# Side-chain requirements for a nanobody against a Nitrospirota PIN domain

A surface crowded with carboxylates is costly to cover, because each charge that loses its water needs a partner in return. The target, a PIN domain-containing protein from Nitrospirota, presents such a surface beside a helix bearing tyrosine and leucine side chains, so a binder must accommodate charged and nonpolar groups close together. All structures and outcomes described here are computed rather than measured.

Target sequence: MVIIDTGPIVAFFDESEPSHEICKSTLKKIKVPLLTSWPVLTESFYLLGDWRKGQSELWDFIIAGGLNVYDIPSSDFGRLRDLMEKYSDKPMDLADATLVLIAEIQKIKTVFTLDRDDFYLYRPKHFTHFNIIPG

Starting nanobody sequence: QVQLAESGGGLVQPGGSLRLSCSASGGYYKILTMGWYRQAPGKQRELVASIRLRRGPETNYADSVKGRFTISRDNVEKRVYLEMNNLKPEDTAVYYCNAEKRGRQYWGQGTQVTVSS

Predicted structure:
Amino acid sequence: MVIIDTGPIVAFFDESEPSHEICKSTLKKIKVPLLTSWPVLTESFYLLGDWRKGQSELWDFIIAGGLNVYDIPSSDFGRLRDLMEKYSDKPMDLADATLVLIAEIQKIKTVFTLDRDDFYLYRPKHFTHFNIIPG
Amino acid sequence: QVQLAESGGGLVQPGGSLRLSCSASGGYYKILTMGWYRQAPGKQRELVASIRLRRGPETNYADSVKGRFTISRDNVEKRVYLEMNNLKPEDTAVYYCNAEKRGRQYWGQGTQVTVSS
């Protein structure tokens, strides 16, 4: 599986995004399921704003299984807090914390993000670093 | 969360030009809007220009700068620019880069622009 961040989700659906073409081409190369979190989807819908067609296309993509949403159990909330405290000087937001947590639990090394500099800093528990795409 | 750094300020004669640059890091692709505010001594901080970073660019300008200033973005380099032309003494101020992310405002440290003979 590949973990996907807010930037590529928004850029894929909005042709006016300068990163649209790179995100579209990167997505075509991914032959495994995409995994994300509800905080990332909340950000993605916020950034699409009141653009009803874009929001509808994102919903259609989620419902069709194009994005899988990981349900974080309450037993892992302590780890989320610890991650946000560890990276408090960045600081890490909740959306990034959920993606790092998912990477730790599911042992997924690859993240699809446009915020390369941020994810370059994160050290998930089972890896020295993320494999960041587009690369 | 968002770190902003301004450059390009300085001293210029009336009628001159300057280009301000703002680099942004820490979740750039989660930022909805960036822009420039300015504050002259004894005055409140005021919007100069703003540009939307997502869903295509939508720009806004203060009436006092329309036709003289142009805001632009480079999402690849994670920068926003303010081209300031036909500068006037009343444009003298500290110029602050601003970013709006998830309804919160983030600010740079400011760069001084002085328009004087």

Numbering is sequential along each chain, without an antibody scheme. The nanobody approaches mainly through its three binding loops, CDR1, CDR2 and CDR3. Each trial modifies the parent, meaning the best design so far, and is compared with it.

## CDR1 and CDR2 at the edges of the site

Trial 1 combines Tyr29Phe and Arg55Gly in the binder. Tyr29 rests against target Leu114 and Asp115, with a backbone hydrogen bond to the latter. Arg55 hydrogen-bonds to target Asp14, Glu17 and Leu47, lies against Leu48 and forms a salt bridge with Asp50. The pair is predicted to diminish binding greatly, and no reliable pose emerges. Losing the arginine's network may contribute, but neither substitution is tested alone.

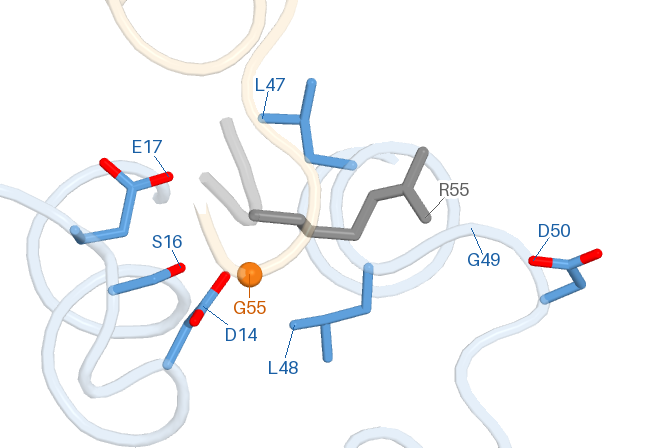
Arg55Gly overlaid on the parent's pose near target Asp14, Glu17 and Asp50, with the old side chain gray, the new residue orange and target residues blue. These views use one predicted model apiece and draw its polar contacts as dashes; only those that persist from model to model count as bonds in the text.

Trial 2 introduces Tyr28Arg and Arg54Phe. The backbone of Tyr28 hydrogen-bonds to target Asp115, while Arg54 pairs with target Glu17 and leans on Leu47. Predicted binding is sharply diminished, and the variant cannot be placed with confidence. Phenylalanine's inability to form a salt bridge offers one possible explanation.

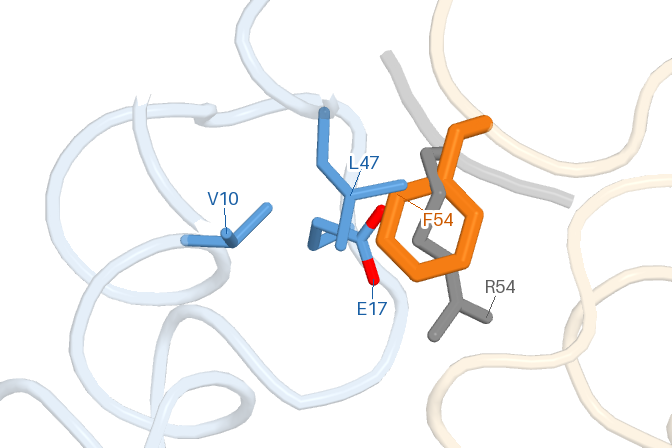
Arg54Phe beside target Val10, Glu17 and Leu47.

In trial 3, Tyr28Thr alters the same partner of target Asp115, and Leu53Gln replaces a residue that only grazes target Glu17. Together they are predicted to diminish binding markedly. The pose becomes uncertain, and the parent's sparse contacts at these positions do not explain so large a loss.

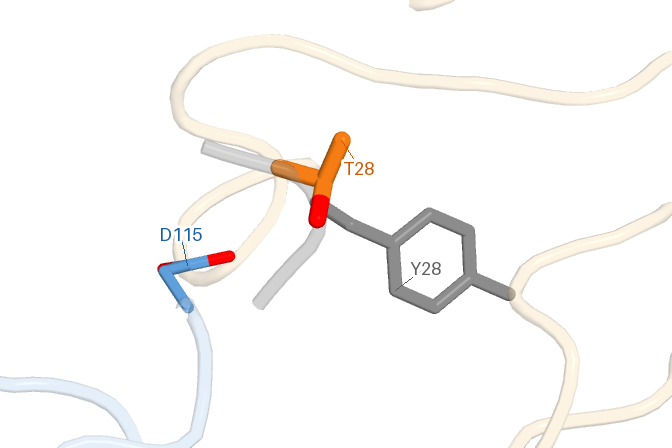
Tyr28Thr overlaid on the parent's pose beside target Asp115.

Trial 4 makes the single substitution Gly27Ile, where the binder's backbone hydrogen-bonds to target Asp118. It is predicted to diminish binding. No dependable pose results, but a branched side chain may crowd the site or restrict a backbone shape that glycine permits.

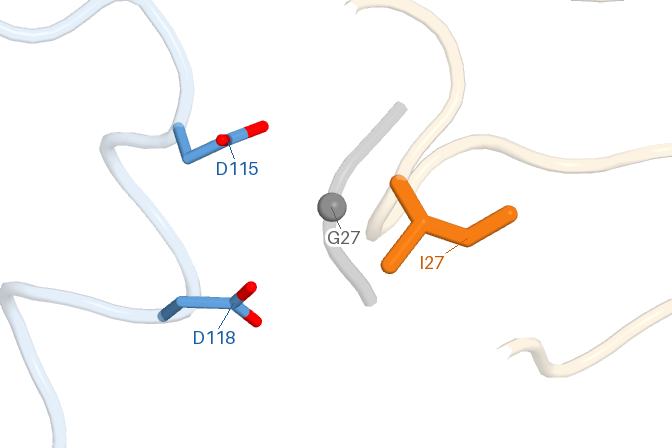
Gly27Ile near target Asp115 and Asp118.

Trial 5 pairs Leu32Ala with Arg55Thr. Leu32 lies against target Tyr46 and Leu47, and Arg55 spans the target from Asp14 to Asp50. This combination is predicted to boost binding and becomes the parent. Ala32 only brushes the helix, Thr55 keeps the backbone bond to Asp14 and the contact with Leu48, and binder Asn75 gains a hydrogen bond to target Glu17. The Asp50 salt bridge is thus dispensable here. Smaller side chains may let the loops settle better, although their separate contributions are unknown.

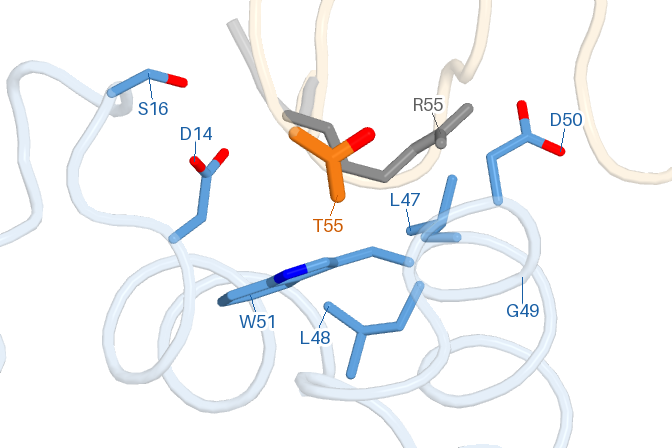
Arg55Thr among target Asp14, Leu48, Asp50 and Trp51.

## CDR1 and CDR3 between target Leu114 and Tyr46

Trial 6 combines Tyr29Ser, at the contact with target Leu114 and Asp115, and Glu100Asp, at a hydrogen bond to target Tyr46. Binding is predicted to diminish. Ser29 hydrogen-bonds to Asp115, Asp100 still reaches Tyr46, and binder Lys30 gains a salt bridge with target Asp5, but binder Tyr28 and Asn75 lose their hydrogen bonds. The shorter acid may hold CDR3 less favorably, though these mixed changes leave the cause open.

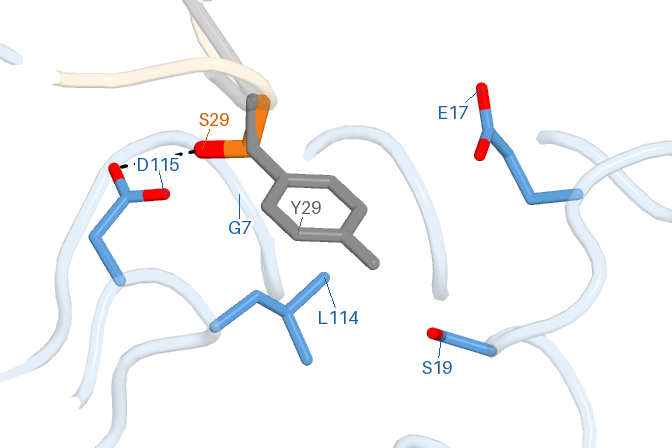
Tyr29Ser near target Gly7, Leu114 and Asp115.

Trial 7 repeats Tyr29Ser, now with Gly103Arg, which replaces a glycine whose backbone hydrogen-bonds to target Tyr46. The prediction is a boost in binding, and both substitutions are carried forward. Ser29 sits against target Leu114 and Arg103 against Tyr46. Binder Lys30 gains salt bridges with target Asp5 and Asp115, while binder Gln1, Gly27 and Tyr28 give up contacts. Better charge pairing may outweigh those losses. Since trial 6 shares the serine, the difference lies in adding Arg103, keeping Glu100, or both.

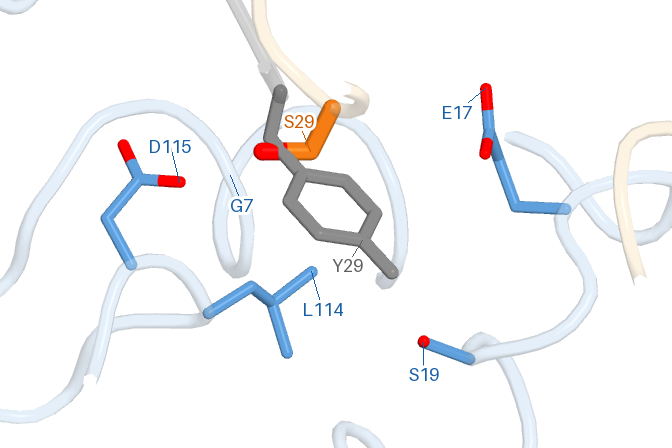
Tyr29Ser with target Glu17, Ser19, Leu114 and Asp115.

Trial 8 tests Glu100Gln, exchanging the carboxylate that bonds to target Tyr46 for a neutral amide of similar size. This is predicted to diminish binding greatly. Gln100 scarcely reaches Tyr46, and binder Arg102 loses its salt bridges with target Asp93 and Asp96. The glutamate therefore seems both to engage the tyrosine and to help position the neighboring arginine.

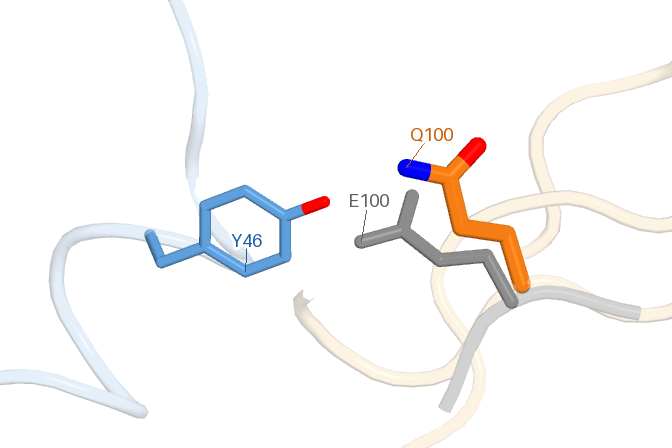
Glu100Gln beside target Tyr46.

In trial 9, Glu100Pro replaces the same partner of target Tyr46. Predicted binding diminishes steeply, with no trustworthy pose. Proline offers no side-chain hydrogen bond and constrains the backbone, either of which could disorganize CDR3.

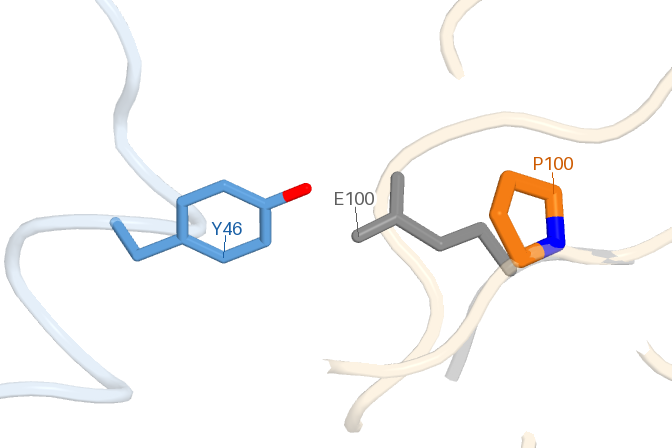
Glu100Pro beside target Tyr46.

## The acidic cluster and its rim

Trial 10 introduces Lys101Tyr. Lys101 pairs with target Asp93 in the starting design but has no persistent contact in the parent. The substitution is predicted to boost binding and is retained. Tyr101 only skims target Asp118, and binder Arg102 loses its close packing against Glu43 of the target while keeping the salt bridge. These contacts do not account for the gain.

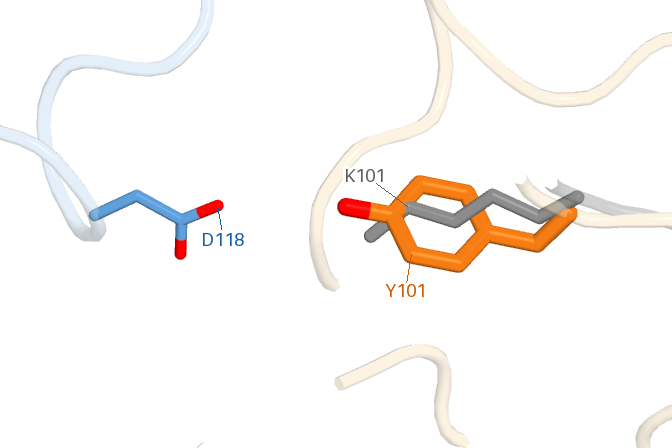
Lys101Tyr near target Asp118.

Trial 11 combines Leu53Arg and Arg102Tyr. Leu53 makes only glancing contact with target Glu17, whereas Arg102 forms salt bridges with target Glu43, Asp93 and Asp96. The two are predicted to diminish binding severely, and the pose is unresolved. Removing a cation from among these acids is the likelier cause, although position 53 may contribute.

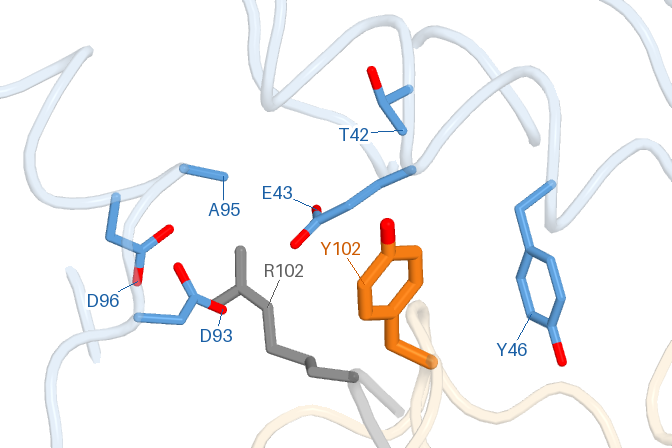
Arg102Tyr among target Glu43, Tyr46, Asp93 and Asp96.

Trial 12 makes the adjacent substitutions Gly27Leu and Tyr28Leu. In this parent, Gly27 grazes target Asp115 and Tyr28 has no lasting partner. Binding is predicted to be greatly diminished, and no convincing arrangement is found. Direct contacts explain little, which suggests that these residues may shape the loop carrying binder Lys30.

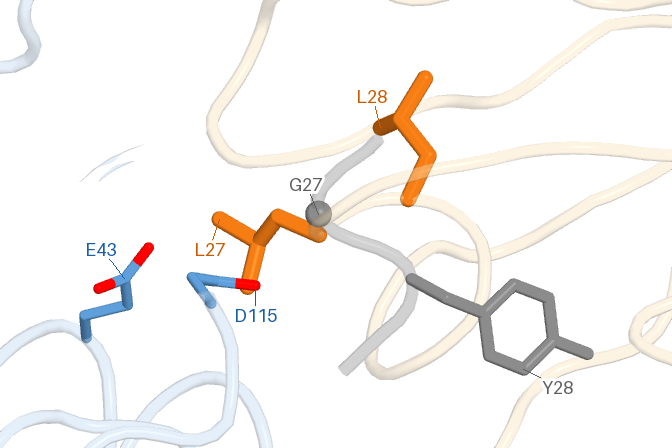
Gly27Leu and Tyr28Leu overlaid on the parent's pose near target Glu43 and Asp115.

In trial 13, Glu100Tyr and Arg102His replace the binder's partners for target Tyr46 and the acidic cluster, respectively. They are predicted to diminish binding substantially. Tyr100 finds no stable contact, and His102 rests against target Glu43 without salt bridges. CDR1 gains hydrogen bonds, but its Lys30 loses the pairing with target Asp5. Histidine, shorter and usually neutral, probably replaces arginine poorly, though losing Glu100 could itself suffice.

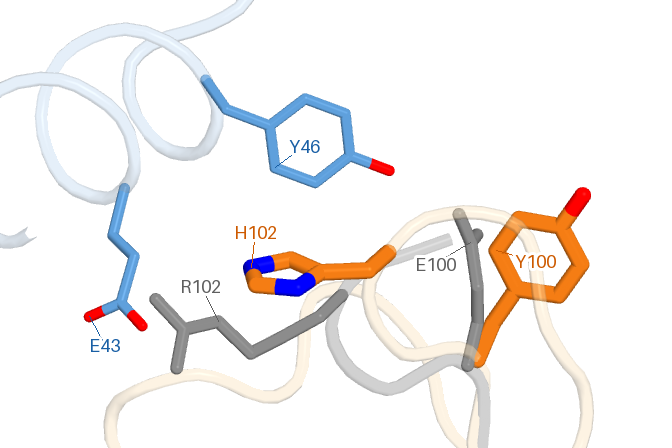
Arg102His and Glu100Tyr near target Glu43 and Tyr46, with the parent overlaid on the new pose.

Trial 14 pairs Lys30Ile with Arg102Leu. Lys30 forms salt bridges with target Asp5, Asp96 and Asp115, sharing Asp96 with binder Arg102. Predicted binding is heavily diminished, and the nanobody has no well-defined placement. Hydrocarbon side chains would presumably strip water from these carboxylates without compensating their charge.

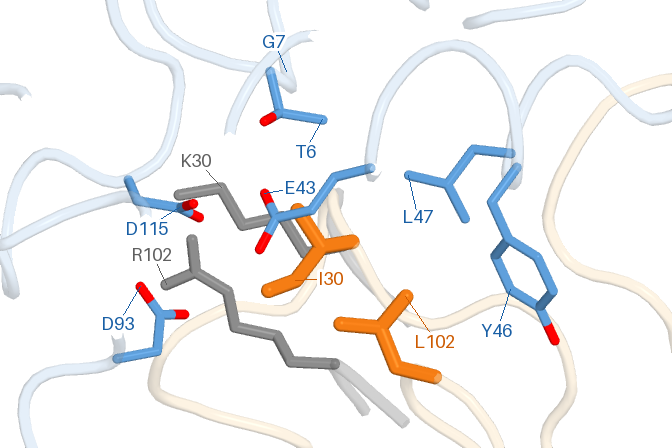
Lys30Ile and Arg102Leu among target Glu43, Asp93 and Asp115.

## The nonpolar ridge and its acidic neighbors

Trial 15 tests Thr55Gly. Thr55 lies against target Leu48 and Trp51 and hydrogen-bonds through its backbone to Asp14. Predicted binding is essentially unchanged, so the parent stays. Gly55 preserves the backbone bond, and binder Arg54 gains packing against target Glu17, perhaps offsetting the lost side-chain contacts. Glycine is thus tolerated here, which cautions against blaming it alone for trial 1.

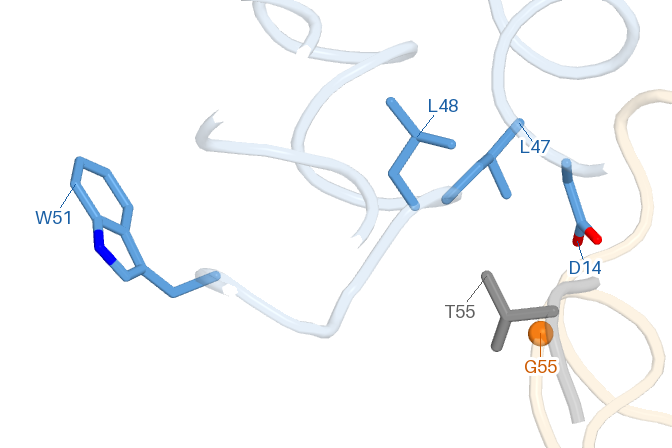
Thr55Gly beside target Asp14, Leu48 and Trp51.

In trial 16, Arg103Met replaces a side chain lying against target Tyr46. The substitution is predicted to leave binding about the same and is not adopted. Methionine makes the same contact, suggesting that a long, flexible chain matters more than charge at this position.

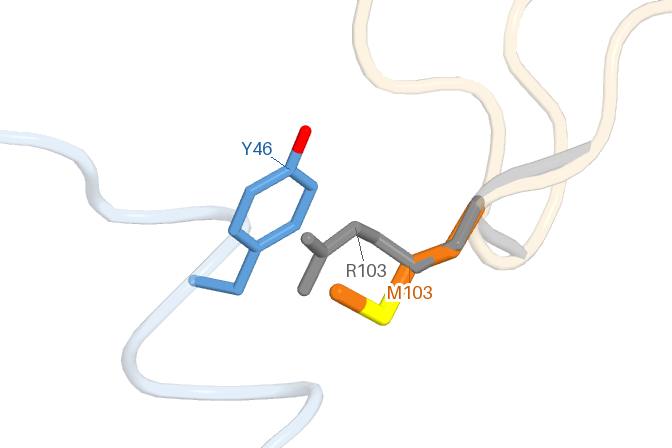
Arg103Met beside target Tyr46.

Trial 17 combines Thr55Gly, at the contact with target Leu48 and Trp51, and Arg102Lys, at the salt bridges with target Glu43, Asp93 and Asp96. The pair is predicted to diminish binding greatly. Lys102 keeps Asp93 and Asp96 but exchanges Glu43 for Asp118, and binder Lys30 loses packing against target Asp115. Because Thr55Gly alone is neutral, the lysine is the probable cause. Arginine's broad guanidinium group may span these acids in a way that a compact ammonium group cannot.

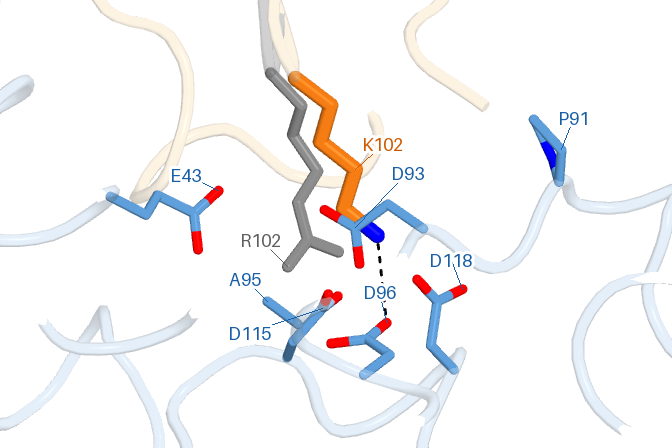
Arg102Lys among target Glu43, Asp93, Asp96 and Asp118.

Trial 18 introduces Gly27Arg and Ala32Phe. Gly27 lightly touches target Asp115, as Ala32 does target Tyr46 and Leu47. Binding is predicted to diminish sharply, and no reliable pose remains. Added bulk may distort CDR1, consistent with the other replacements of Gly27, but the two effects cannot be separated.

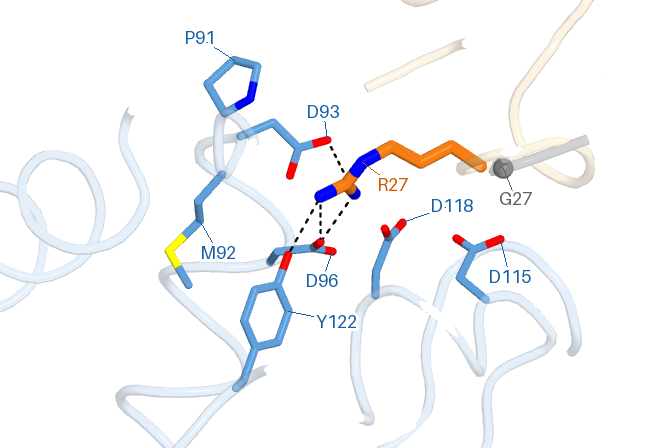
Gly27Arg near target Asp93, Asp96, Asp115 and Asp118.

## The interface as a whole

The best design is the parent established in trial 10, carrying Tyr29Ser, Leu32Ala, Arg55Thr, Lys101Tyr and Gly103Arg. Together these substitutions are predicted to boost binding greatly over the starting nanobody, and the interface is modelled with confidence.

Final nanobody sequence: QVQLAESGGGLVQPGGSLRLSCSASGGYSKIATMGWYRQAPGKQRELVASIRLRTGPETNYADSVKGRFTISRDNVEKRVYLEMNNLKPEDTAVYYCNAEYRRRQYWGQGTQVTVSS

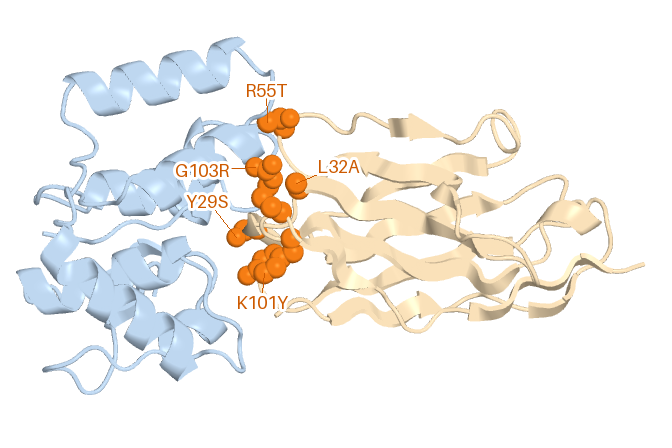
The final complex, with the target pale blue, the binder pale orange and the side chains that differ from the start as orange spheres.

The predictions favor a binder that places two cations precisely within the target's acidic cluster: Lys30 toward Asp5, Asp96 and Asp115, and Arg102 toward Glu43, Asp93 and Asp96. Position 102 appears to need arginine specifically, while the case for Lys30 rests mainly on its contacts. Target Tyr46 is best met by a hydrogen-bonding glutamate at binder position 100 and a long side chain, arginine or methionine, at 103.

Around this core, the favored binder pairs Arg54 with target Glu17, sets Ser29 against target Leu114 and rests framework Asn75 and Val76 on target Pro18. Threonine or glycine serves at position 55, where the backbone supplies the hydrogen bond, alanine suffices at 32, and tyrosine is preferred to lysine at 101. The predictions argue against enlarging Gly27, removing the carboxylate of Glu100 or putting neutral side chains into the acidic cluster. Paired substitutions also counsel caution at binder Tyr28 and Leu53, even though both make little contact with the target.